A tryptophan on a helix is the most distinctive residue of this site on the HNH endonuclease signature motif containing protein from Sporomusa. The site also includes a loop carrying adjacent histidines, and the binder is a nanobody of 118 residues. All structures and binding effects described here are computed, and none is measured.

Target sequence: MMVTPIPKTPRVSDRKTFERCKSETCEVDGSPTYGIGPHHIITRGASGPDIPENLIQLCWTCHYVKIPAGKYSQDFLFGVVGRRLRKSGEECRKAVRRAMGYAVT

Starting nanobody sequence: QVQLQESGGGLVQAGGSLRLSCAASGTFFSILTFGWYRQAPGKERELVAGIQNTGRENYADSVKSRFTISRDNAKNTVYLQMNSLKPEDTAVYYCAAHDYWNDEQAYWGQGTQVTVSS

Structure prediction before any mutation:
């Protein structure tokens, strides 16, 4: 396990990318989303970036009930995003860590 | 920081109506998205109705056409009008506020009990 340096990079904020990641269909269960904003897999409070690999569109139930209840792991959510982006969930997590300024193995 | 206080719950016969209110304080009301949720004993909390900062509404299938969500930005209040109530609507009803851009936090009220007798 490599020692991760302390990030020096400001959080990547990109409202245009945030809006492009919206959809009317939940990426987890196919339910309508009614246009609520996507979920940050790595949260904004943890400096999660506004990049497609970190943004997952969920319905209200998944977003506001199931996520806070701990029903989905980060690895599961990155896997779901990976299907949309044609990359593995691990590749998504690495892209996110790179955008946060961490060394990636 | 947002504080929410629900009111308007109570006991009502099946077929009756109630109006729930959610008074919000401590933040910019107009930029928030609000949801009414409910939780019956032994069940998971579920979304009943949502209203976005844009005014776009959505409803759970079980309450469509019977419940109406609305917001009054001048009074910093969100409402849930509940008509044609059924015993299966019995639950604690919660108001929650969500930030469209920053989804990591939700602010929850304490809840108000709605009991529908047959």
């Amino acid at each position: 396990m490599m020692v991760t340096p302390i990030p020096k990079t400001p959080r990547v904020s990109d409202r245009k990318t945030f809006e492009r990641c919206k959809s009317e269909t939940c990426e987890v269960d196919g339910s309508p989303t009614y246009g609520i904003g996507p979920h940050h897999i790595i949260t904004r409070g943890a400096s999660g970036p506004d990049i497609p690999e970190n943004l997952i569109q969920l319905c209200w139930t998944c977003h506001y009930v199931k996520i806070p209840a701990g029903k989905y792991s980060q690895d599961f959510l990155f896997g779901v995003v990976g299907r949309r982006l044609r990359k593995s969930g691990e590749e998504c997590r690495k892209a996110v860590r790179r955008a946060m300024g961490y060394a990636v193995t | 920081q947002v504080q929410l206080q629900e009111s308007g719950g109570g006991l009502v016969q099946a077929g009756g109506s109630l109006r729930l209110s959610c008074a919000a304080s401590g933040t910019f009301f107009s930029i928030l998205t609000f949801g009414w949720y409910r939780q019956a004993p032994g069940k998971e909390r579920e979304l009943v109705a949502g209203i976005q900062n844009t005014g776009r509404e959505n409803y759970a299938d079980s309450v469509k056409s019977r419940f109406t969500i609305s917001r009054d930005n001048a009074k910093n209040t969100v409402y849930l009008q509940m008509n044609s109530l059924k015993p299966e609507d019995t639950a604690v009803y919660y108001c929650a506020a969500h930030d469209y851009w920053n989804d990591e936090q939700a602010y929850w009220g304490q809840g108000t009990q709605v009991t529908v007798s047959s």

Residues are numbered sequentially along each chain, not by an antibody scheme. Each trial is compared with the reference, the best design up to that point, which is initially the starting nanobody.

## Trial 1: position 100

For Y to V at position 100, the model expects binding to fall sharply. This CDR3 tyrosine lies against target F18, E19, K22, I36 and G37 and hydrogen bonds to E19 and K22. Valine has neither its reach nor its hydroxyl, but the variant cannot be placed reliably, so the cause remains uncertain.

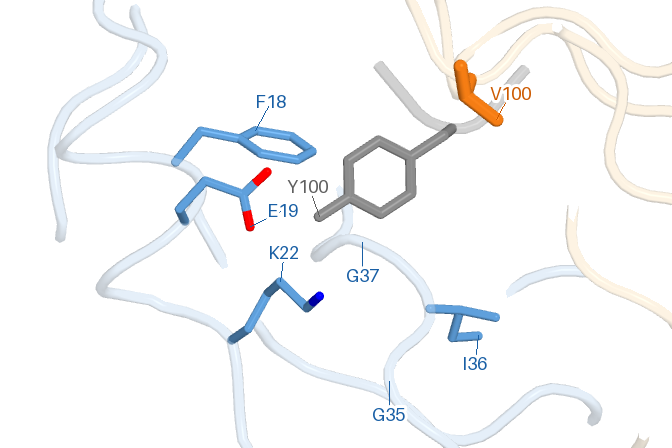
Y to V at position 100, laid onto the reference pose near target F18, E19 and K22, with the old side chain gray, the new one orange and target residues blue. Each close-up shows one of several predicted models, with close polar atoms joined by dashes; only those that persist from model to model count as bonds in the text.

## Trial 2: position 50

Against the reference, G to I at position 50 loses on predicted binding. The CDR2 glycine only grazes target W60, whereas isoleucine rests against it. The pose shifts, and although binder E44 gains a salt bridge to target K66, binder R56 loses its hold on target E24 and Y34. The added bulk may displace the nanobody.

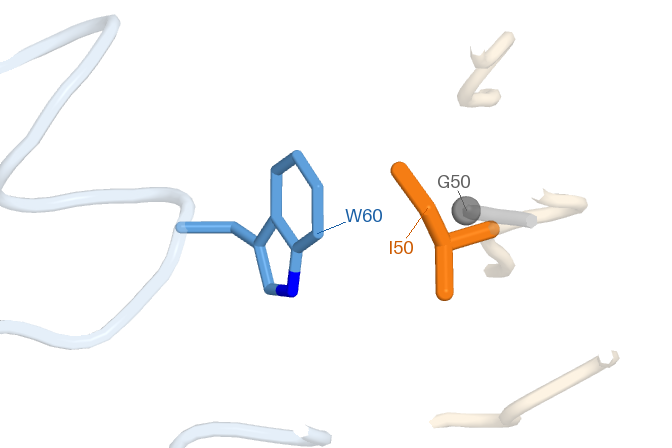
G to I at position 50, beside target W60.

## Trial 3: positions 58 and 100

Given N to F at position 58 and Y to W at position 100, the nanobody is expected to bind far worse. In CDR2, phenylalanine still meets target Y34 and W60 but cannot make the asparagine's hydrogen bond to W60. The new tryptophan retains only target G37 among the tyrosine's partners. Either substitution could be responsible.

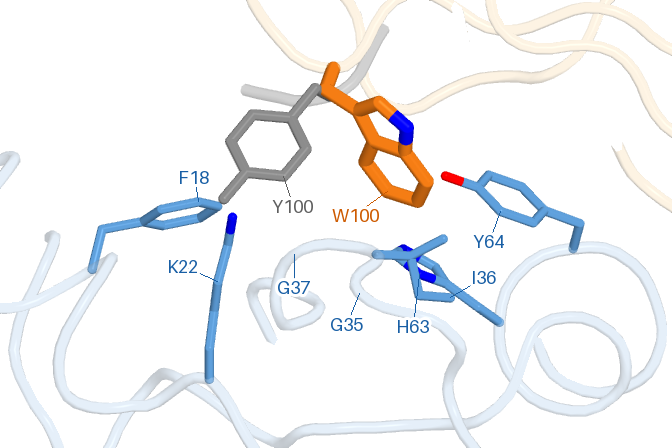
Y to W at position 100, with target F18, K22, I36 and G37.

## Trial 4: position 102

With N to D at position 102, the complex is predicted to be tighter than the reference. Both CDR3 side chains lie against target R44, so the contacts show no difference. A negative charge beside the positive arginine is a plausible explanation. This variant becomes the reference.

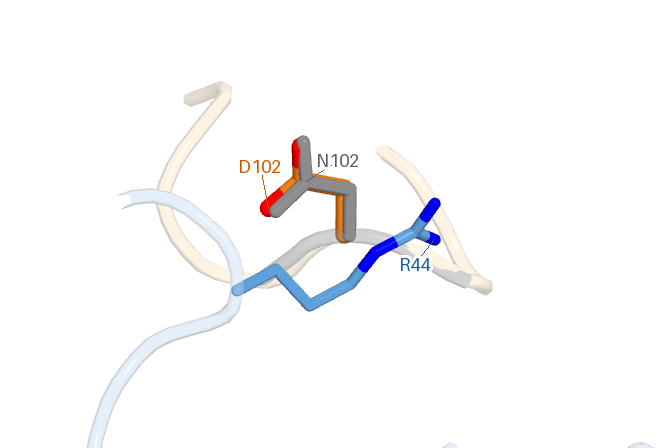
N to D at position 102, beside target R44.

## Trial 5: positions 102 and 103

Incorporating D to N at position 102 and D to E at position 103 is predicted to leave affinity about the same. The restored asparagine stays against target R44, while the longer glutamate preserves the CDR3 aspartate's hydrogen bonds to target H39 and H40. Glutamate appears tolerated and may offset the reversal at 102. Neither substitution is kept.

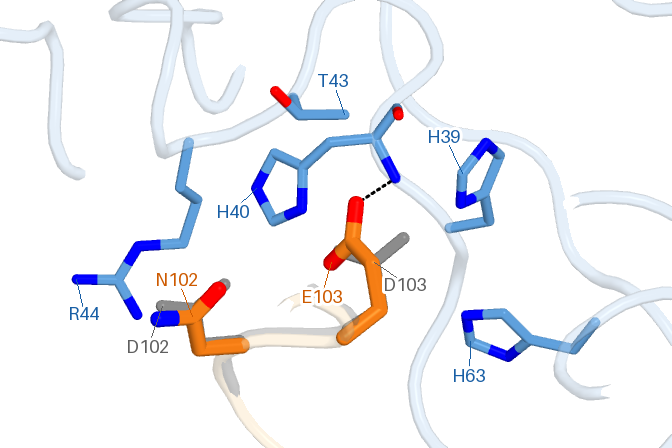
D to N at position 102 and D to E at position 103, near target H39, H40, R44 and H63.

## Trial 6: position 103

With D to F at position 103, computed binding comes out much weaker than for the reference. The ring settles against target I36, H63 and Y64 but forfeits the hydrogen bonds to H39 and H40, and binder E104 loses its bond to target T43. Nonpolar contact seems a poor replacement for hydrogen bonding here.

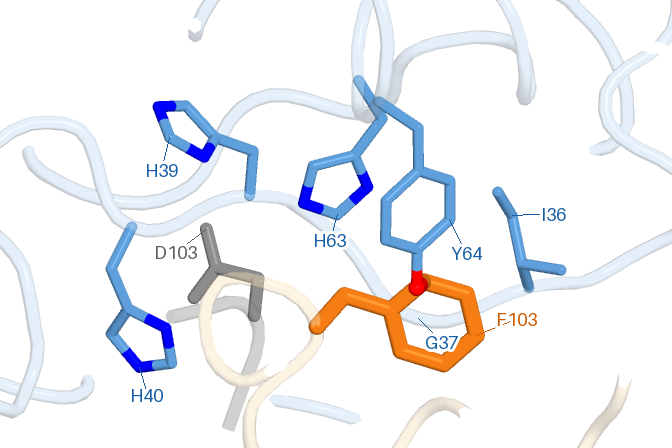
D to F at position 103, among target I36, H39, H40, H63 and Y64.

## Trial 7: positions 100 and 101

For Y to L at position 100 with W to V at position 101, the model expects binding to hold. Leucine makes no lasting target contact, and valine gives up the CDR3 tryptophan's contacts with target R15 and F18 while keeping its backbone hydrogen bond to R44. New contacts, from binder Q52 to target W60 and binder Y59 to target Y34, may compensate. The tie is surprising and suggests that these rings are not indispensable, though the reference retains both.

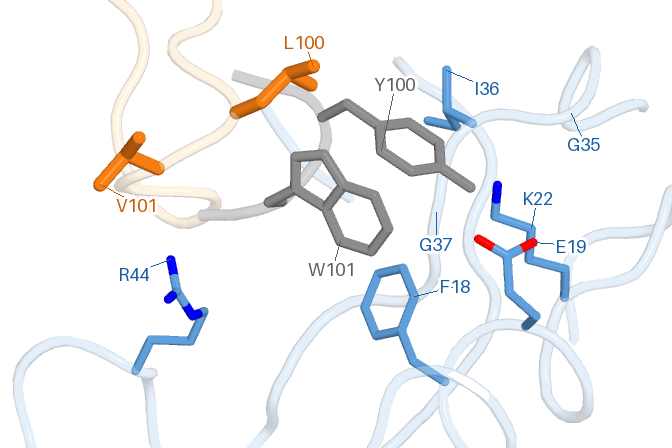
Y to L at position 100 and W to V at position 101, near target F18, E19, K22 and R44.

## Trial 8: position 58

Against the reference, N to L at position 58 is expected to lose on binding. Leucine lies against target Y34 and W60 just as asparagine does, and binder E104 loses its hydrogen bond to target T43. The local contacts do not explain the result, although a polar amide may suit this spot better.

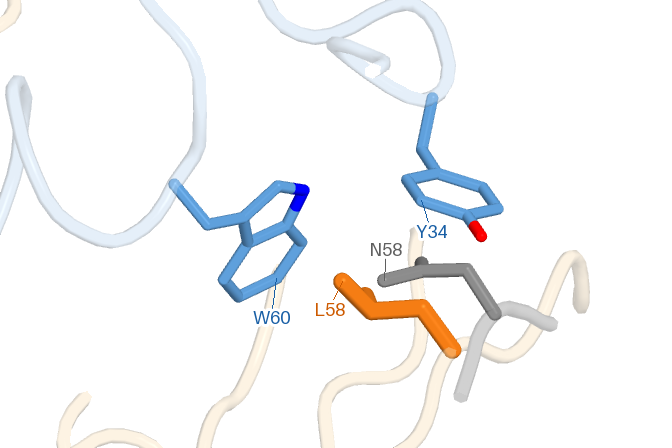
N to L at position 58, beside target Y34 and W60.

## Trial 9: positions 34 and 100

Given F to L at position 34 and Y to S at position 100, the nanobody is predicted to bind worse. Binder position 34, in CDR1, has only marginal contact with target W60 in either form. Serine merely brushes target F18 and loses the hydrogen bonds to E19 and K22. That is the more visible change, but the CDR1 substitution could also contribute.

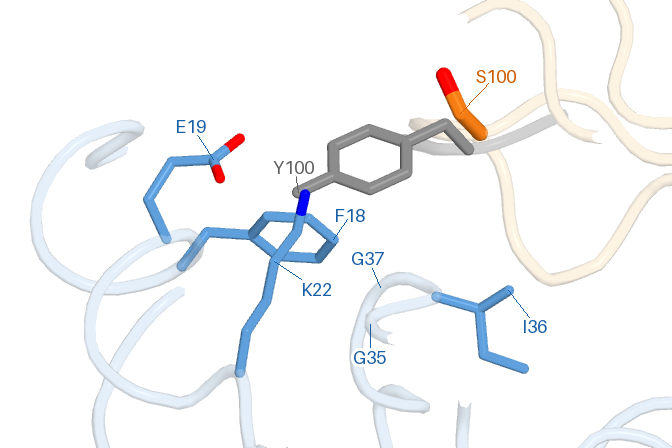
Y to S at position 100, near target F18, E19 and K22.

## Trial 10: position 98

With H to Y at position 98, the modelled complex is probably looser than the reference. Both CDR3 rings contact target W60 and Y64, while the bond from binder E104 to target T43 disappears. The larger ring may disturb the loop, but the contacts offer no clear cause.

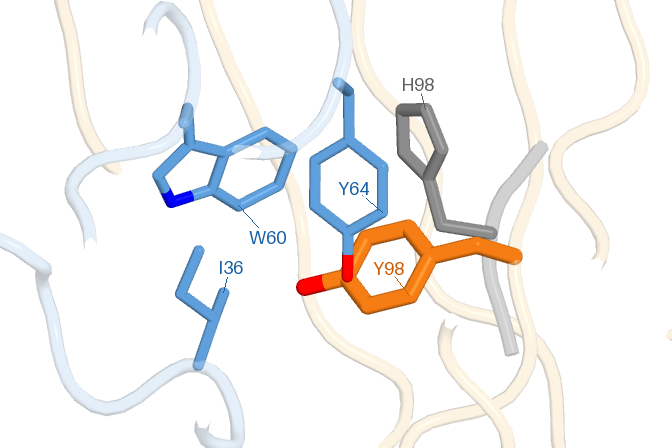
H to Y at position 98, with target I36, W60 and Y64.

## Trial 11: positions 100 and 102

Incorporating Y to R at position 100 and D to F at position 102 is predicted to reduce affinity. Arginine abandons the tyrosine's contacts and only skims target R44, while phenylalanine finds no stable partner. Binder W101 also leaves target R15 and F18. Removing an acid and adding a base near R44 is plausibly unfavorable, though the two effects cannot be separated.

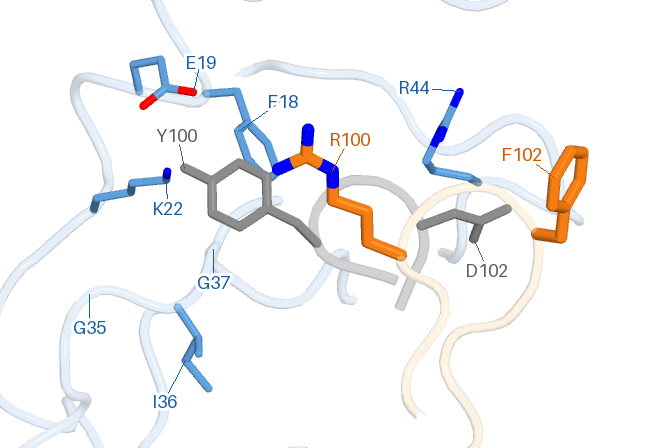
Y to R at position 100 and D to F at position 102, near target F18, E19, K22 and R44.

## Trial 12: position 103

With D to N at position 103, computed binding comes out stronger than for the reference. The residue trades its hydrogen bonds to target H39 and H40 for bonds to the backbone of G37 and P38, and its own backbone bonds to H63. Unlike a carboxylate, an amide can donate to backbone carbonyls, which may explain the gain. Binder R45 also reaches target V65, and binder A106 and W108 reach Y64. This variant becomes the reference.

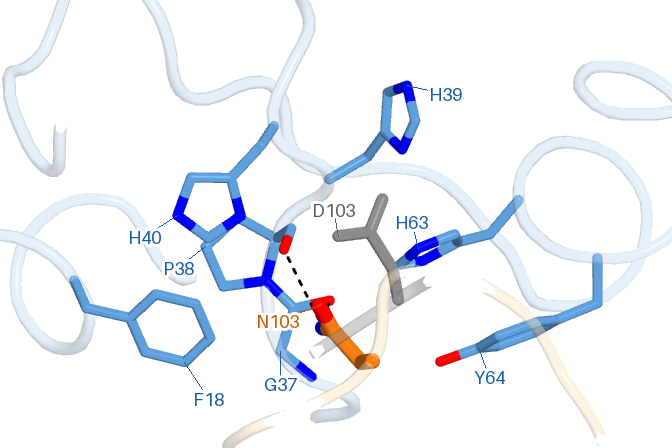
D to N at position 103, among target G37, P38, H39, H40 and H63.

## Trial 13: position 50

For G to N at position 50, the model expects binding to fall steeply. Asparagine contacts target W60 and hydrogen bonds to the backbone of target Y34, but binder Q52 loses its own bond to that backbone and binder L47 loses its bond to target T61. As with isoleucine, a side chain here seems to disrupt neighboring contacts.

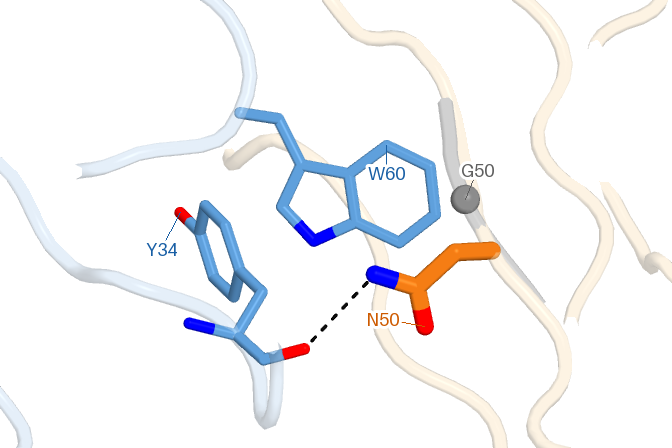
G to N at position 50, beside target Y34 and W60.

## Trial 14: positions 104 and 105

Against the reference, E to D at position 104 with Q to Y at position 105 wins on predicted binding. In CDR3, the glutamate engages target T43, whereas the shorter aspartate hydrogen bonds to H39 and H40 and to the backbone of H40 and R44. An acid thus returns to the histidines. The glutamine hardly reaches target Y64, while tyrosine lies against T43 and P68. Either substitution may supply the gain, and both enter the reference.

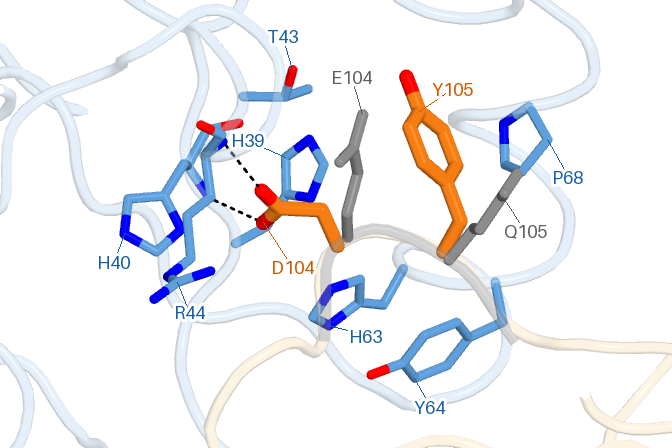
E to D at position 104 and Q to Y at position 105, with target H39, H40, T43, R44 and P68.

## Trial 15: position 101

Given W to Y at position 101, the nanobody is expected to bind about as well as the reference. Tyrosine maintains contact with target R15 and F18 and forms a hydrogen bond to E19, against which the tryptophan rests. Either ring appears to suit this helix, and tryptophan is retained.

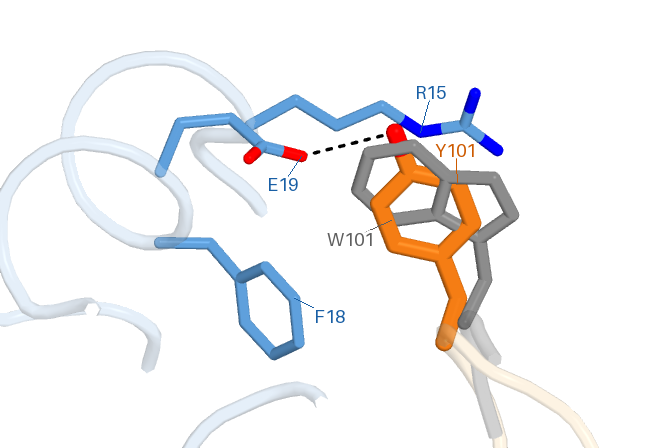
W to Y at position 101, beside target R15, F18 and E19.

## Trial 16: position 35

With G to N at position 35, the complex is predicted to be far looser than the reference. This CDR1 glycine is scarcely in contact with target W60, and asparagine adds a hydrogen bond to it. However, the pose shifts, binder T33 leaves W60, and binder Y37 and R45 leave target V65. There is probably too little room for the side chain.

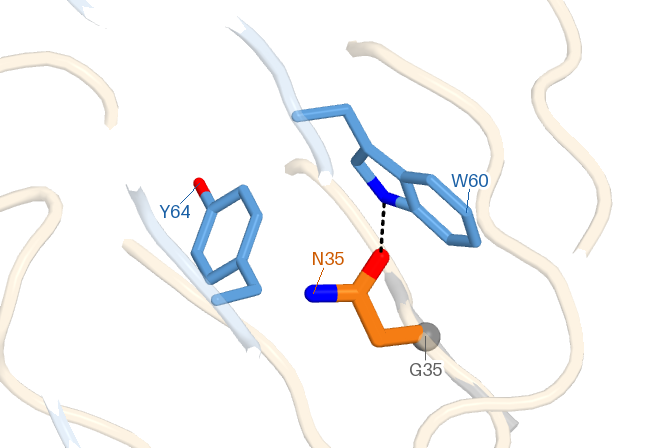
G to N at position 35, with the old binder laid onto the new pose near target W60 and Y64.

## Trial 17: position 104

Incorporating D to L at position 104 is predicted to reduce affinity greatly. Leucine retains contact with target T43 but cannot reproduce the hydrogen bonds to H39, H40 and the loop backbone. Binder D102 also loses its salt bridge to target R44. This loop appears to need a polar partner at position 104.

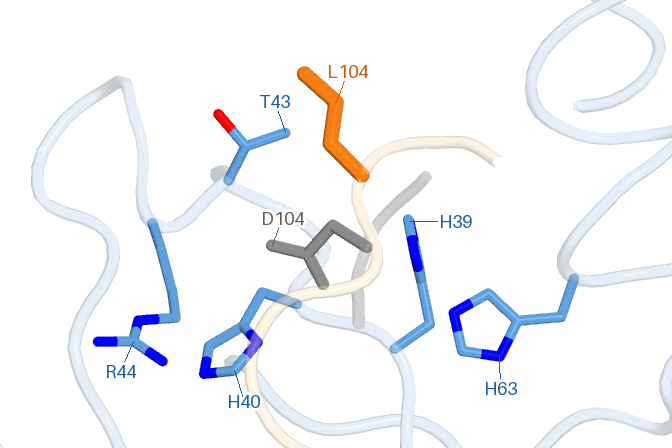
D to L at position 104, among target H39, H40, T43 and R44.

## What the predictions favor

The best design is that of trial 14, which carries D102, N103, D104 and Y105. It is predicted to bind far better than the starting nanobody, with a confidently modelled interface.

Final nanobody sequence: QVQLQESGGGLVQAGGSLRLSCAASGTFFSILTFGWYRQAPGKERELVAGIQNTGRENYADSVKSRFTISRDNAKNTVYLQMNSLKPEDTAVYYCAAHDYWDNDYAYWGQGTQVTVSS

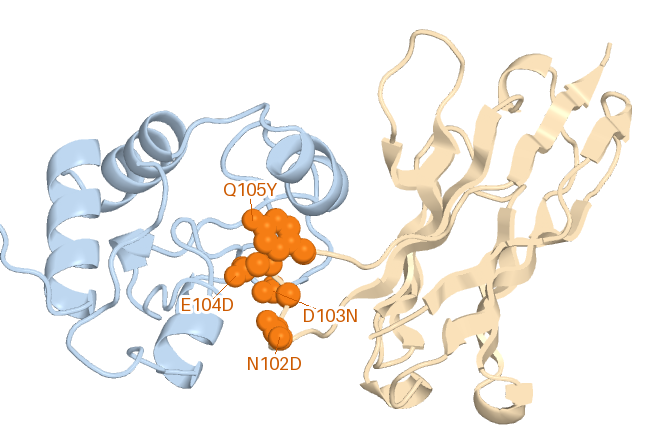
The final complex, with the target pale blue, the binder pale orange and side chains that differ from the start as orange spheres.

The predictions favor short polar CDR3 side chains along the target loop from G37 to R44: an aspartate at 102 to pair with R44, an asparagine at 103 to bond to the G37 and P38 backbone, and an aspartate at 104 to engage H39 and H40. A tyrosine at 105 covers target T43 and P68, although its separate contribution is unknown. Hydrophobic replacements at 103 or 104 are strongly disfavored.

Against the target helix bearing R15, F18 and E19, tyrosine is the safest choice at binder position 100, though leucine is tolerated alongside valine at 101. Tryptophan and tyrosine serve about equally at 101.

Around target Y34, W60 and Y64, the predictions favor retaining binder N58 and H98, with binder R56 paired to target E24 and the framework resting on target V65. Binder positions 35 and 50 are best left as glycine, since the side chains tried there gain contact with W60 but lower predicted binding.